# A nanobody against the molybdopterin synthase sulfur carrier subunit

The starting design was a 125-residue nanobody directed at the molybdopterin synthase sulfur carrier subunit.

Target sequence: MSINVLFFARYSEAVGWDSLEVEGDFATVEDLRKTLAADPGFEVLNETSLMCARNQELCNLDEPLQAGDEVAFFPPVTGG

Starting design: QVQLQESGGGLVQAGGSLRLSCAASGRTYAIRVMGWFRQAPGKEREFVAAIHTRYGATKYVDSVKGRFTISRDNSKNTVYLEMNSLKPEDTAVYYCGAAPPVSSGVSRDVPYDYWGQGTQVTVSS

A model of the two together, with the target as the first chain:
């Protein structure tokens, strides 16, 4: 399945890319996160404070995925 | 331990097209980013385009968006730069660069660990 992955704020800067198209077999957002975080350069996705959204709606890491979904990873908003 | 060989440069009329190739050999399994840079006479080397070798994500300098396309053939460890609608200001020596992923915060500008020898692209009006 193909998932569109977005990175925001300092995660975009840390990873060096705003978006990826990721091919794989991912049951949940956590499966996707683990796969990406295992690649060198994506270690920031291991932060315990990481937030995610599926199709523009905030979700937990156990959120199920379907082909063509959009998943965003971003840090918590501080100061707000 | 990684060698890069560019090819495909040449002389072309404005509005024309060229395709550059960069073949990587050696210990390529550690490479996560490949890119194209260019340097015109009297100017600093500038970023043109980059591609993530695993995920295929691409980045371009604004001046080439819509005209240049970076792509990769995984079976050949080769990266291409399709250059369309070429302009005289695209005239430069084009360099292929390769980088392993660095720790977080990698910019696309520099440094790349490995470089090719460069290929000349000349666009005449």
């Amino acid at each position: 399945m193909s998932i569109n992955v977005l990175f925001f704020a300092r995660y975009s800067e840390a990873v060096g890319w705003d978006s990826l198209e990721v091919e794989g077999d991912f049951a949940t957002v956590e499966d996707l996160r683990k796969t990406l975080a295992a690649d060198p350069g994506f270690e920031v996705l291991n932060e315990t404070s990481l937030m995610c959204a599926r199709n523009q709606e905030l979700c937990n890491l156990d959120e199920p995925l379907q082909a063509g979904d959009e998943v965003a990873f971003f840090p918590p908003v501080t100061g707000g | 331990q990684v060698q890069l060989q560019e090819s495909g440069g040449g002389l072309v009329q404005a509005g024309g097209s060229l395709r550059l190739s960069c073949a990587a050999s050696g210990r390529t399994y550690a490479i996560r980013v490949m890119g194209w840079f260019r340097q015109a006479p009297g100017k600093e080397r500038e970023f043109v385009a980059a591609i993530h070798t695993r995920y295929g994500a691409t980045k371009y300098v604004d001046s080439v968006k819509g005209r240049f396309t970076i792509s990769r053939d995984n079976s050949k460890n080769t990266v291409y730069l399709e250059m369309n609608s070429l302009k005289p200001e695209d005239t430069a020596v084009y360099y292929c660069g390769a980088a392993p992923p660095v720790s977080s915060g990698v910019s696309r500008d520099v440094p790349y660990d490995y470089w090719g020898q460069g290929t000349q692209v000349t666009v005449s009006s």

Numbering is sequential along each chain and follows no antibody scheme. All structures and binding effects here were computed, and none was measured.

The binder leaned mostly on CDR2. Its Y55 lay against the target's L20, V22, L36 and F42, and both packed on and hydrogen-bonded to D39, with which the binder's R54 formed a salt bridge. The binder's V33, H52, A57 and K59 gathered around the target's W17, with H52 also reaching F42 and K59 hydrogen-bonding to the G16 backbone. In CDR3, P101 rested on the target's P40, and G105 made a backbone hydrogen bond with the target's A14.

## Trial 1

After R54T+V102S, predicted binding fell far below that of the starting design. The binder's V102 had only grazed the target's G41, whereas R54 had paired with the target's D39. Threonine is short and uncharged, so losing that salt bridge was the likelier cause, though the variant had no reliable pose to inspect.

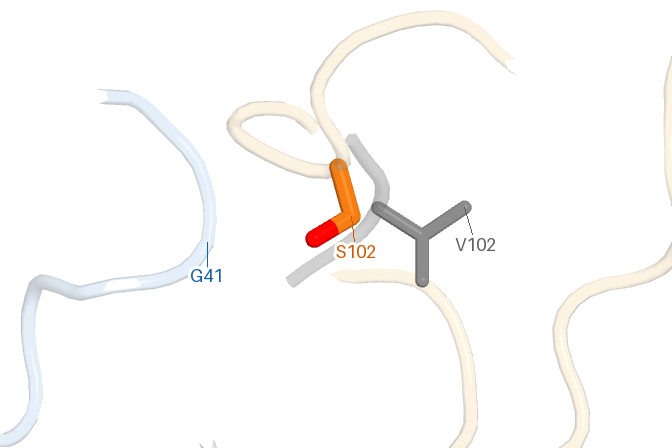
V102S near the target's G41, with the variant laid onto the earlier pose, the old side chain gray, the new one orange and target residues blue. Each close-up shows one of several predicted models, with close polar atoms joined by dashes; only those that persist from model to model count as bonds in the text.

## Trial 2

With the starting design as the baseline, I51H+P101E lowered predicted affinity, and the binder could not be placed with confidence. Its I51 had only brushed the target's W17, while P101 had packed on P40. Glutamate may have been unwelcome near the target's acidic D39 and E43, but I51H could also have disturbed CDR2.

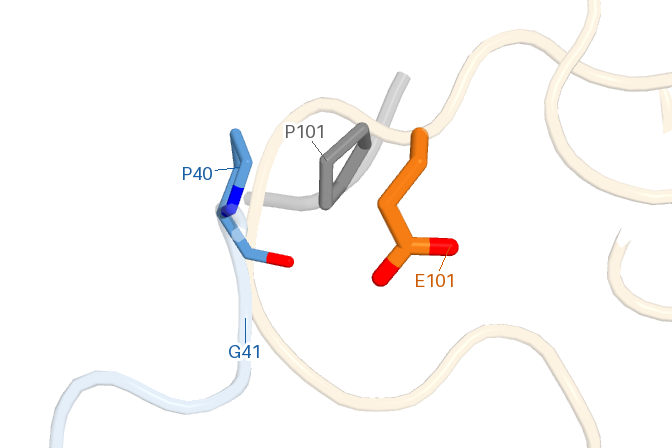
P101E with the target's P40 and G41.

## Trial 3

Modelled binding after Y55F+R108Y was reduced, and the pose was uncertain. Phenylalanine lacks the hydroxyl that presumably let the binder's Y55 hydrogen-bond to the target's D39. The binder's R108 had no lasting contact with the target, so any effect there may have been indirect. The two changes could not be separated.

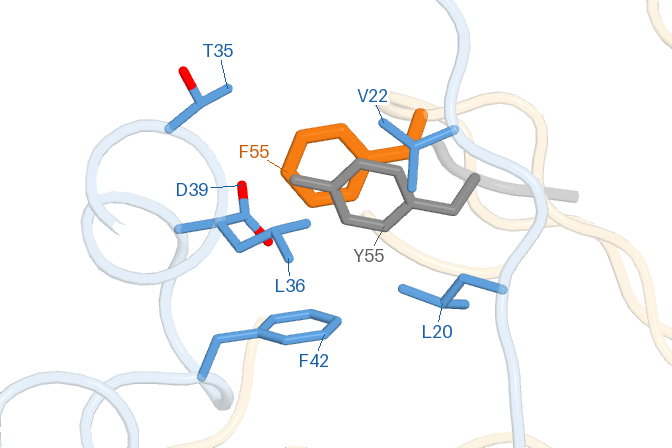
Y55F with the target's L20, V22, T35, L36, D39 and F42.

## Trial 4

R32H+R108Y was a large predicted setback, again without a dependable pose. In CDR1, R32 had lightly touched the target's D39 and P40, and histidine would remove most of its positive charge beside that aspartate. R108Y was shared with the previous trial, however, and remained a suspect.

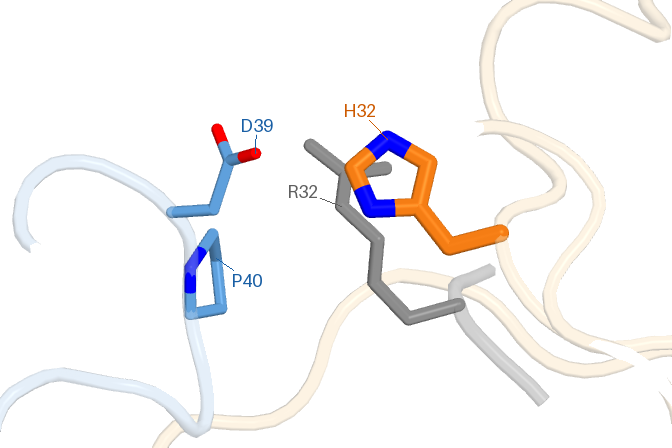
R32H with the target's D39 and P40.

## Trial 5

G56I+V102A favored binding in the model. The binder's G56 had made no steady contact, but I56 packed on the target's E21 and formed a backbone-to-backbone hydrogen bond with it. E21 lies in a strand, and β-branched isoleucine suits an extended backbone, so this plausibly drove the gain, although V102A was not tested separately. A102 gave up valine's faint touch on the target's G41. Both changes were carried forward in the new best design so far.

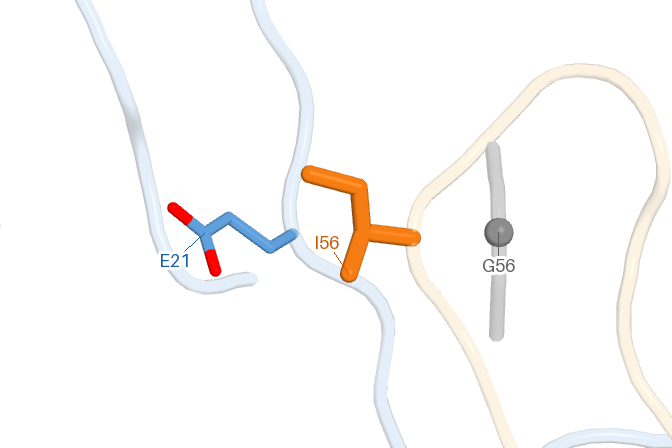
G56I with the target's E21.

## Trial 6

With A57V+S103T, the binder was expected to engage the target far less well than the best design so far. Its A57 had packed on the target's W17 and L20, while S103 had no consistent contact. Both changes added bulk and β-branching, but no trustworthy pose emerged to show which mattered.

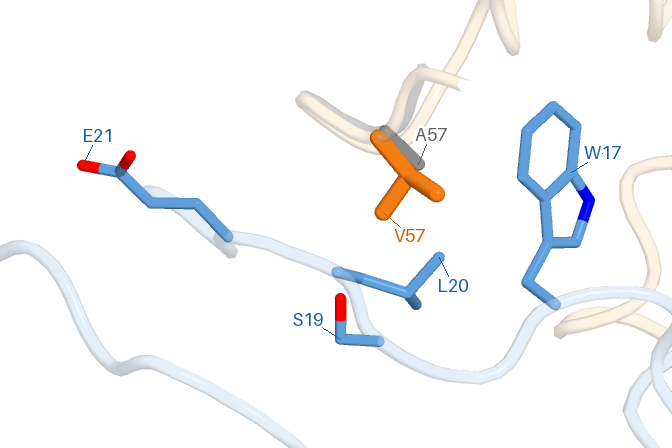
A57V laid onto the earlier pose, with the target's W17, S19, L20 and E21.

## Trial 7

After A57V+T58D+V106M, computed binding dropped below the best design so far. The binder's V57 packed on the target's W17 and L20 as alanine had, so valine could fit. D58 skimmed W17 as threonine had, and M106 gained light contact with the target's E13, V15 and G16. These contacts did not explain the decline.

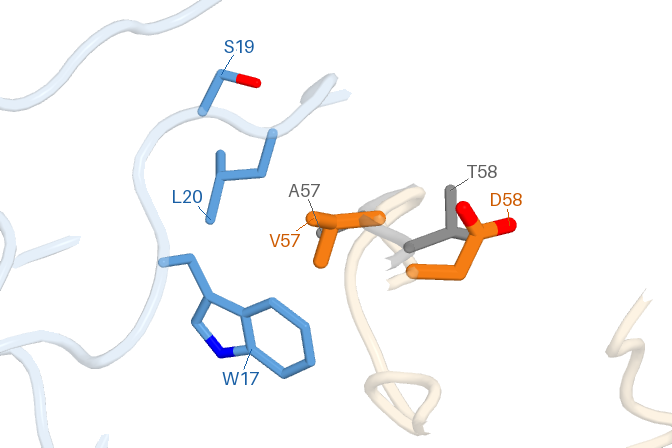
A57V+T58D with the target's W17, S19 and L20.

## Trial 8

Against the best design so far, R54V+Y55W+S104N lowered predicted affinity. The binder's V54 hardly reached the target's D39, and the salt bridge from this position was gone. W55 kept tyrosine's packing partners and a hydrogen bond to D39. N104 lost serine's slight touch on the target's A14, while the binder's R32 gained packing on P40. The missing charge seemed the clearest liability.

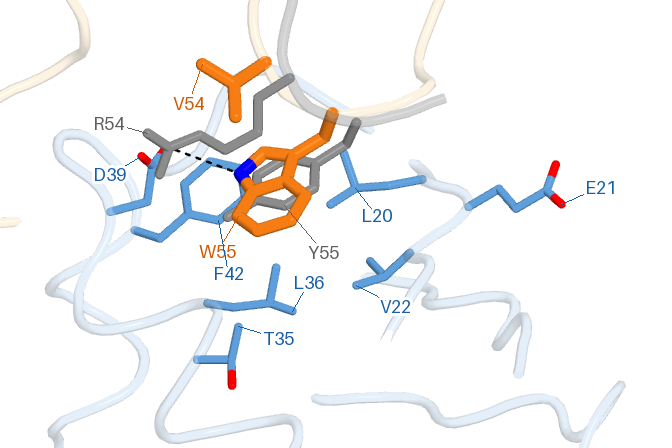
Y55W+R54V with the target's L20, E21, V22, T35, L36, D39 and F42.

## Trial 9

Predicted binding after R54I+Y55W was weaker than for the best design so far. Like valine, I54 only grazed the target's D39, suggesting that hydrophobic bulk could not stand in for charge. W55 again kept tyrosine's contacts, but the binder's K59 lost its hydrogen bond to the target's G16 backbone.

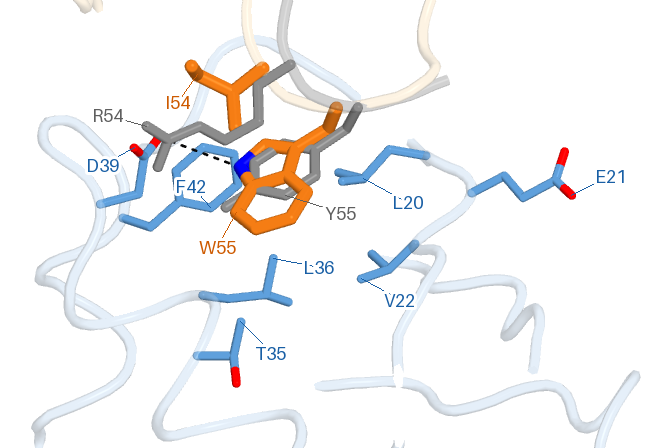
Y55W+R54I with the target's L20, E21, V22, T35, L36, D39 and F42.

## Trial 10

Y55F+S104F was a predicted setback relative to the best design so far. The binder's F55 kept all of tyrosine's packing but lost the hydrogen bond to the target's D39. F104 gave up the light contact with the target's A14 and found no steady partner, perhaps leaving its ring exposed. Either change could have contributed.

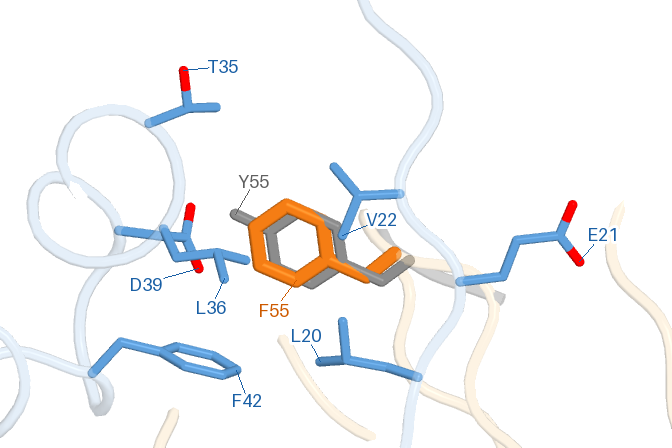
Y55F with the target's L20, E21, V22, T35, L36, D39 and F42.

## Trial 11

R32K+Y55W disfavored binding in the model, compared with the best design so far. In that design the binder's R32 formed a salt bridge with the target's D39, and lysine preserved it. W55 kept tyrosine's contacts, and the binder's H52 gained packing on the target's F42. As in trial 9, though, K59 lost its bond to the target's G16, hinting that the larger ring could nudge CDR2.

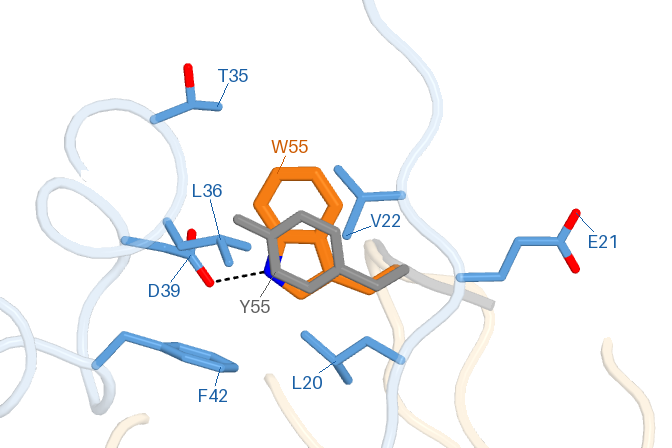
Y55W with the target's L20, E21, V22, T35, L36, D39 and F42.

## Trial 12

With A57K+G105D, engagement was expected to be badly impaired relative to the best design so far, and no convincing pose was found. A long, charged lysine probably fitted poorly where the binder's A57 met the target's W17 and L20. The binder's G105 no longer made steady contact, but aspartate could have restricted CDR3 and added negative charge near an acidic target.

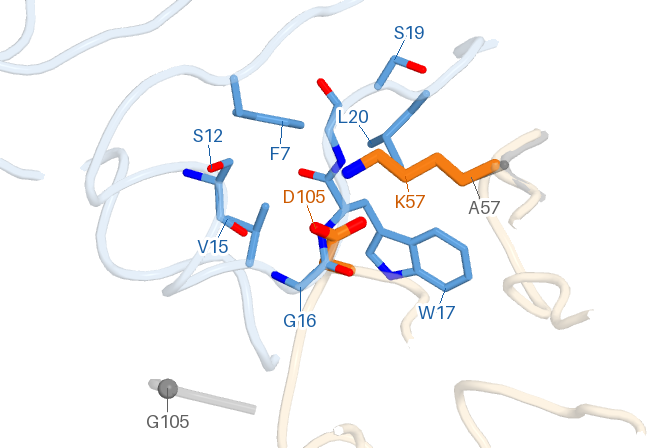
A57K+G105D laid onto the earlier pose, with the target's F7, S12, V15, G16, W17, D18, S19 and L20.

## Trial 13

After Y55F+P101R+S104G, predicted binding rose above the best design so far. The binder's R101 exchanged proline's packing on the target's P40 for a salt bridge with E43, and G104 lightly touched the target's E13 as well as A14. F55 kept its packing without the hydrogen bond to the target's D39.

Since Y55F had also appeared in two weaker variants, the new charge pair was the more plausible source of the gain, perhaps helped by glycine's flexibility. All three changes were carried forward.

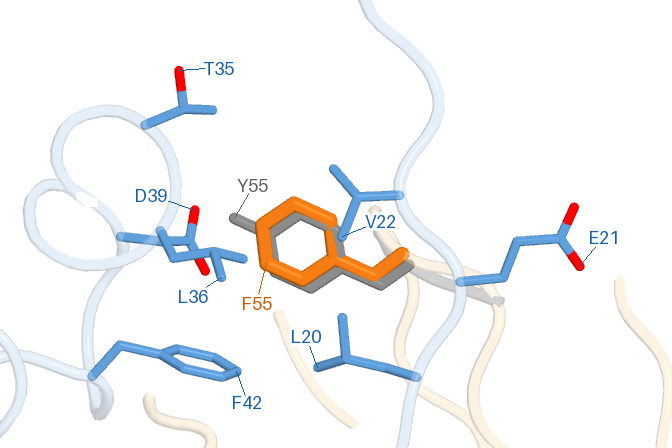
Y55F with the target's L20, E21, V22, T35, L36, D39 and F42.

## Trial 14

Taking the new best design so far as the baseline, H52I+R101Y lowered computed affinity. Y101 lost the salt bridge to the target's E43. I52 added the target's L20 to histidine's partners, W17 and F42, and the pose shifted.

The binder's A50 now packed on W17, and I56 gained packing and a backbone hydrogen bond with the target's E23. However, the binder lost R54's salt bridge to D39, R32's packing on D39 and F55's packing on L20. The new contacts apparently did not make up for these losses.

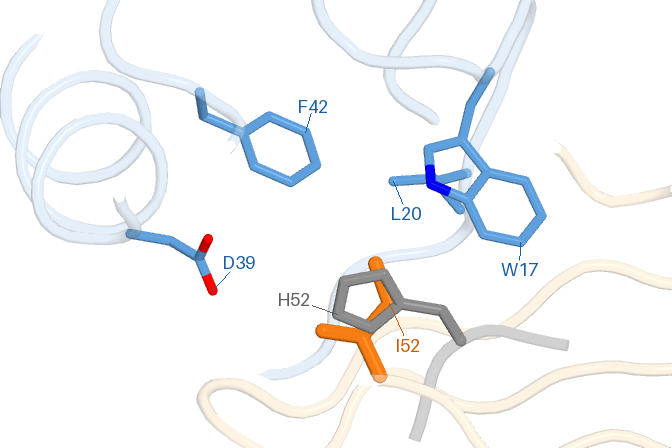
H52I with the target's W17, L20, D39 and F42.

## Trial 15

Modelled binding after R32Q+S103G was far weaker than for the best design so far. The binder's R32 had packed on the target's D39 and paired with its charge, whereas neutral Q32 packed only on P40. G103 traded serine's packing on the target's G41 for glancing contacts with A14, V15, G16 and G41. The lost salt bridge probably mattered, though a run of glycines may also have loosened CDR3.

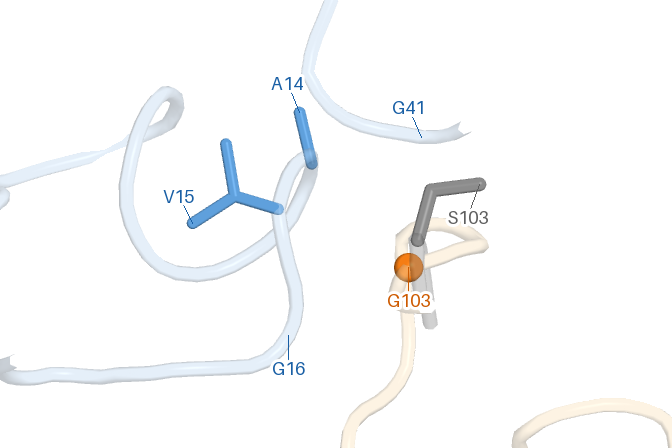
S103G with the target's A14, V15, G16 and G41.

## Trial 16

R54K+P100T was a predicted improvement on the best design so far, and both changes were kept. The binder's K54 retained the salt bridge to the target's D39, and T100, like proline, only brushed the target's P40. The binder's A102 gained packing on the target's G41. Removing the proline may have let CDR3 settle closer, but neither change was tested alone.

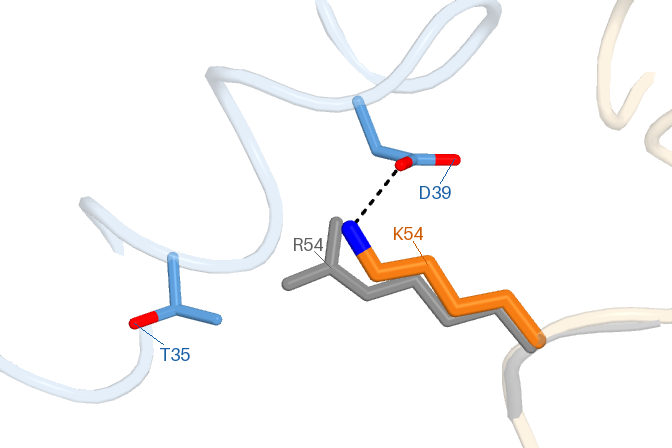
R54K with the target's T35 and D39.

## The final design and what the target wants

The best design overall came from trial 16 and carried R54K+Y55F+G56I+P100T+P101R+V102A+S104G. It was predicted to bind far better than the start, with a confidently modelled interface.

Final design: QVQLQESGGGLVQAGGSLRLSCAASGRTYAIRVMGWFRQAPGKEREFVAAIHTKFIATKYVDSVKGRFTISRDNSKNTVYLEMNSLKPEDTAVYYCGAATRASGGVSRDVPYDYWGQGTQVTVSS

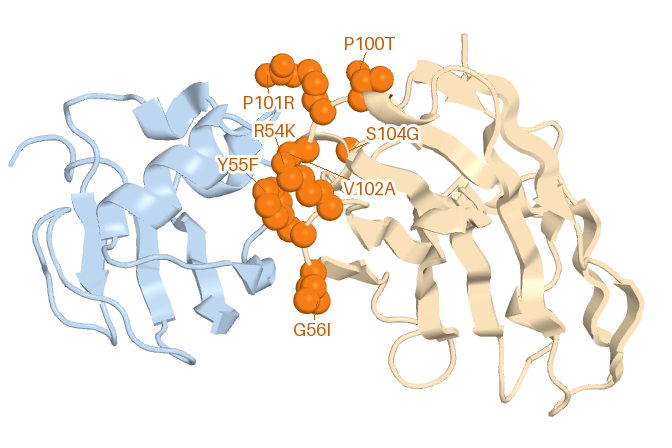
The final complex, with the target pale blue, the binder pale orange and side chains that differ from the start as orange spheres.

The predictions favored positive charge facing the target's acidic residues: arginine at binder position 32 and lysine or arginine at 54 for D39, and arginine at 101 for E43. Between the charges at 32 and 54, D39 was the main polar anchor.

The target's L20, V22, L36 and F42 suited phenylalanine or tyrosine at binder position 55. Its W17 was covered by the binder's V33, H52 and small A57, with K59 bonding to the neighboring G16 backbone. Isoleucine at binder position 56 paired with the target's strand at E21. In CDR3, the small A102 ended up packed on the target's G41 and F42, with its backbone hydrogen-bonded to W17 and P40.

The predictions argued against uncharged replacements at binder positions 32 and 54, tryptophan at 55, anything larger than alanine at 57, larger side chains at 104, and acidic residues in CDR3. Every trial combined changes, so these preferences remain inferences from patterns across variants.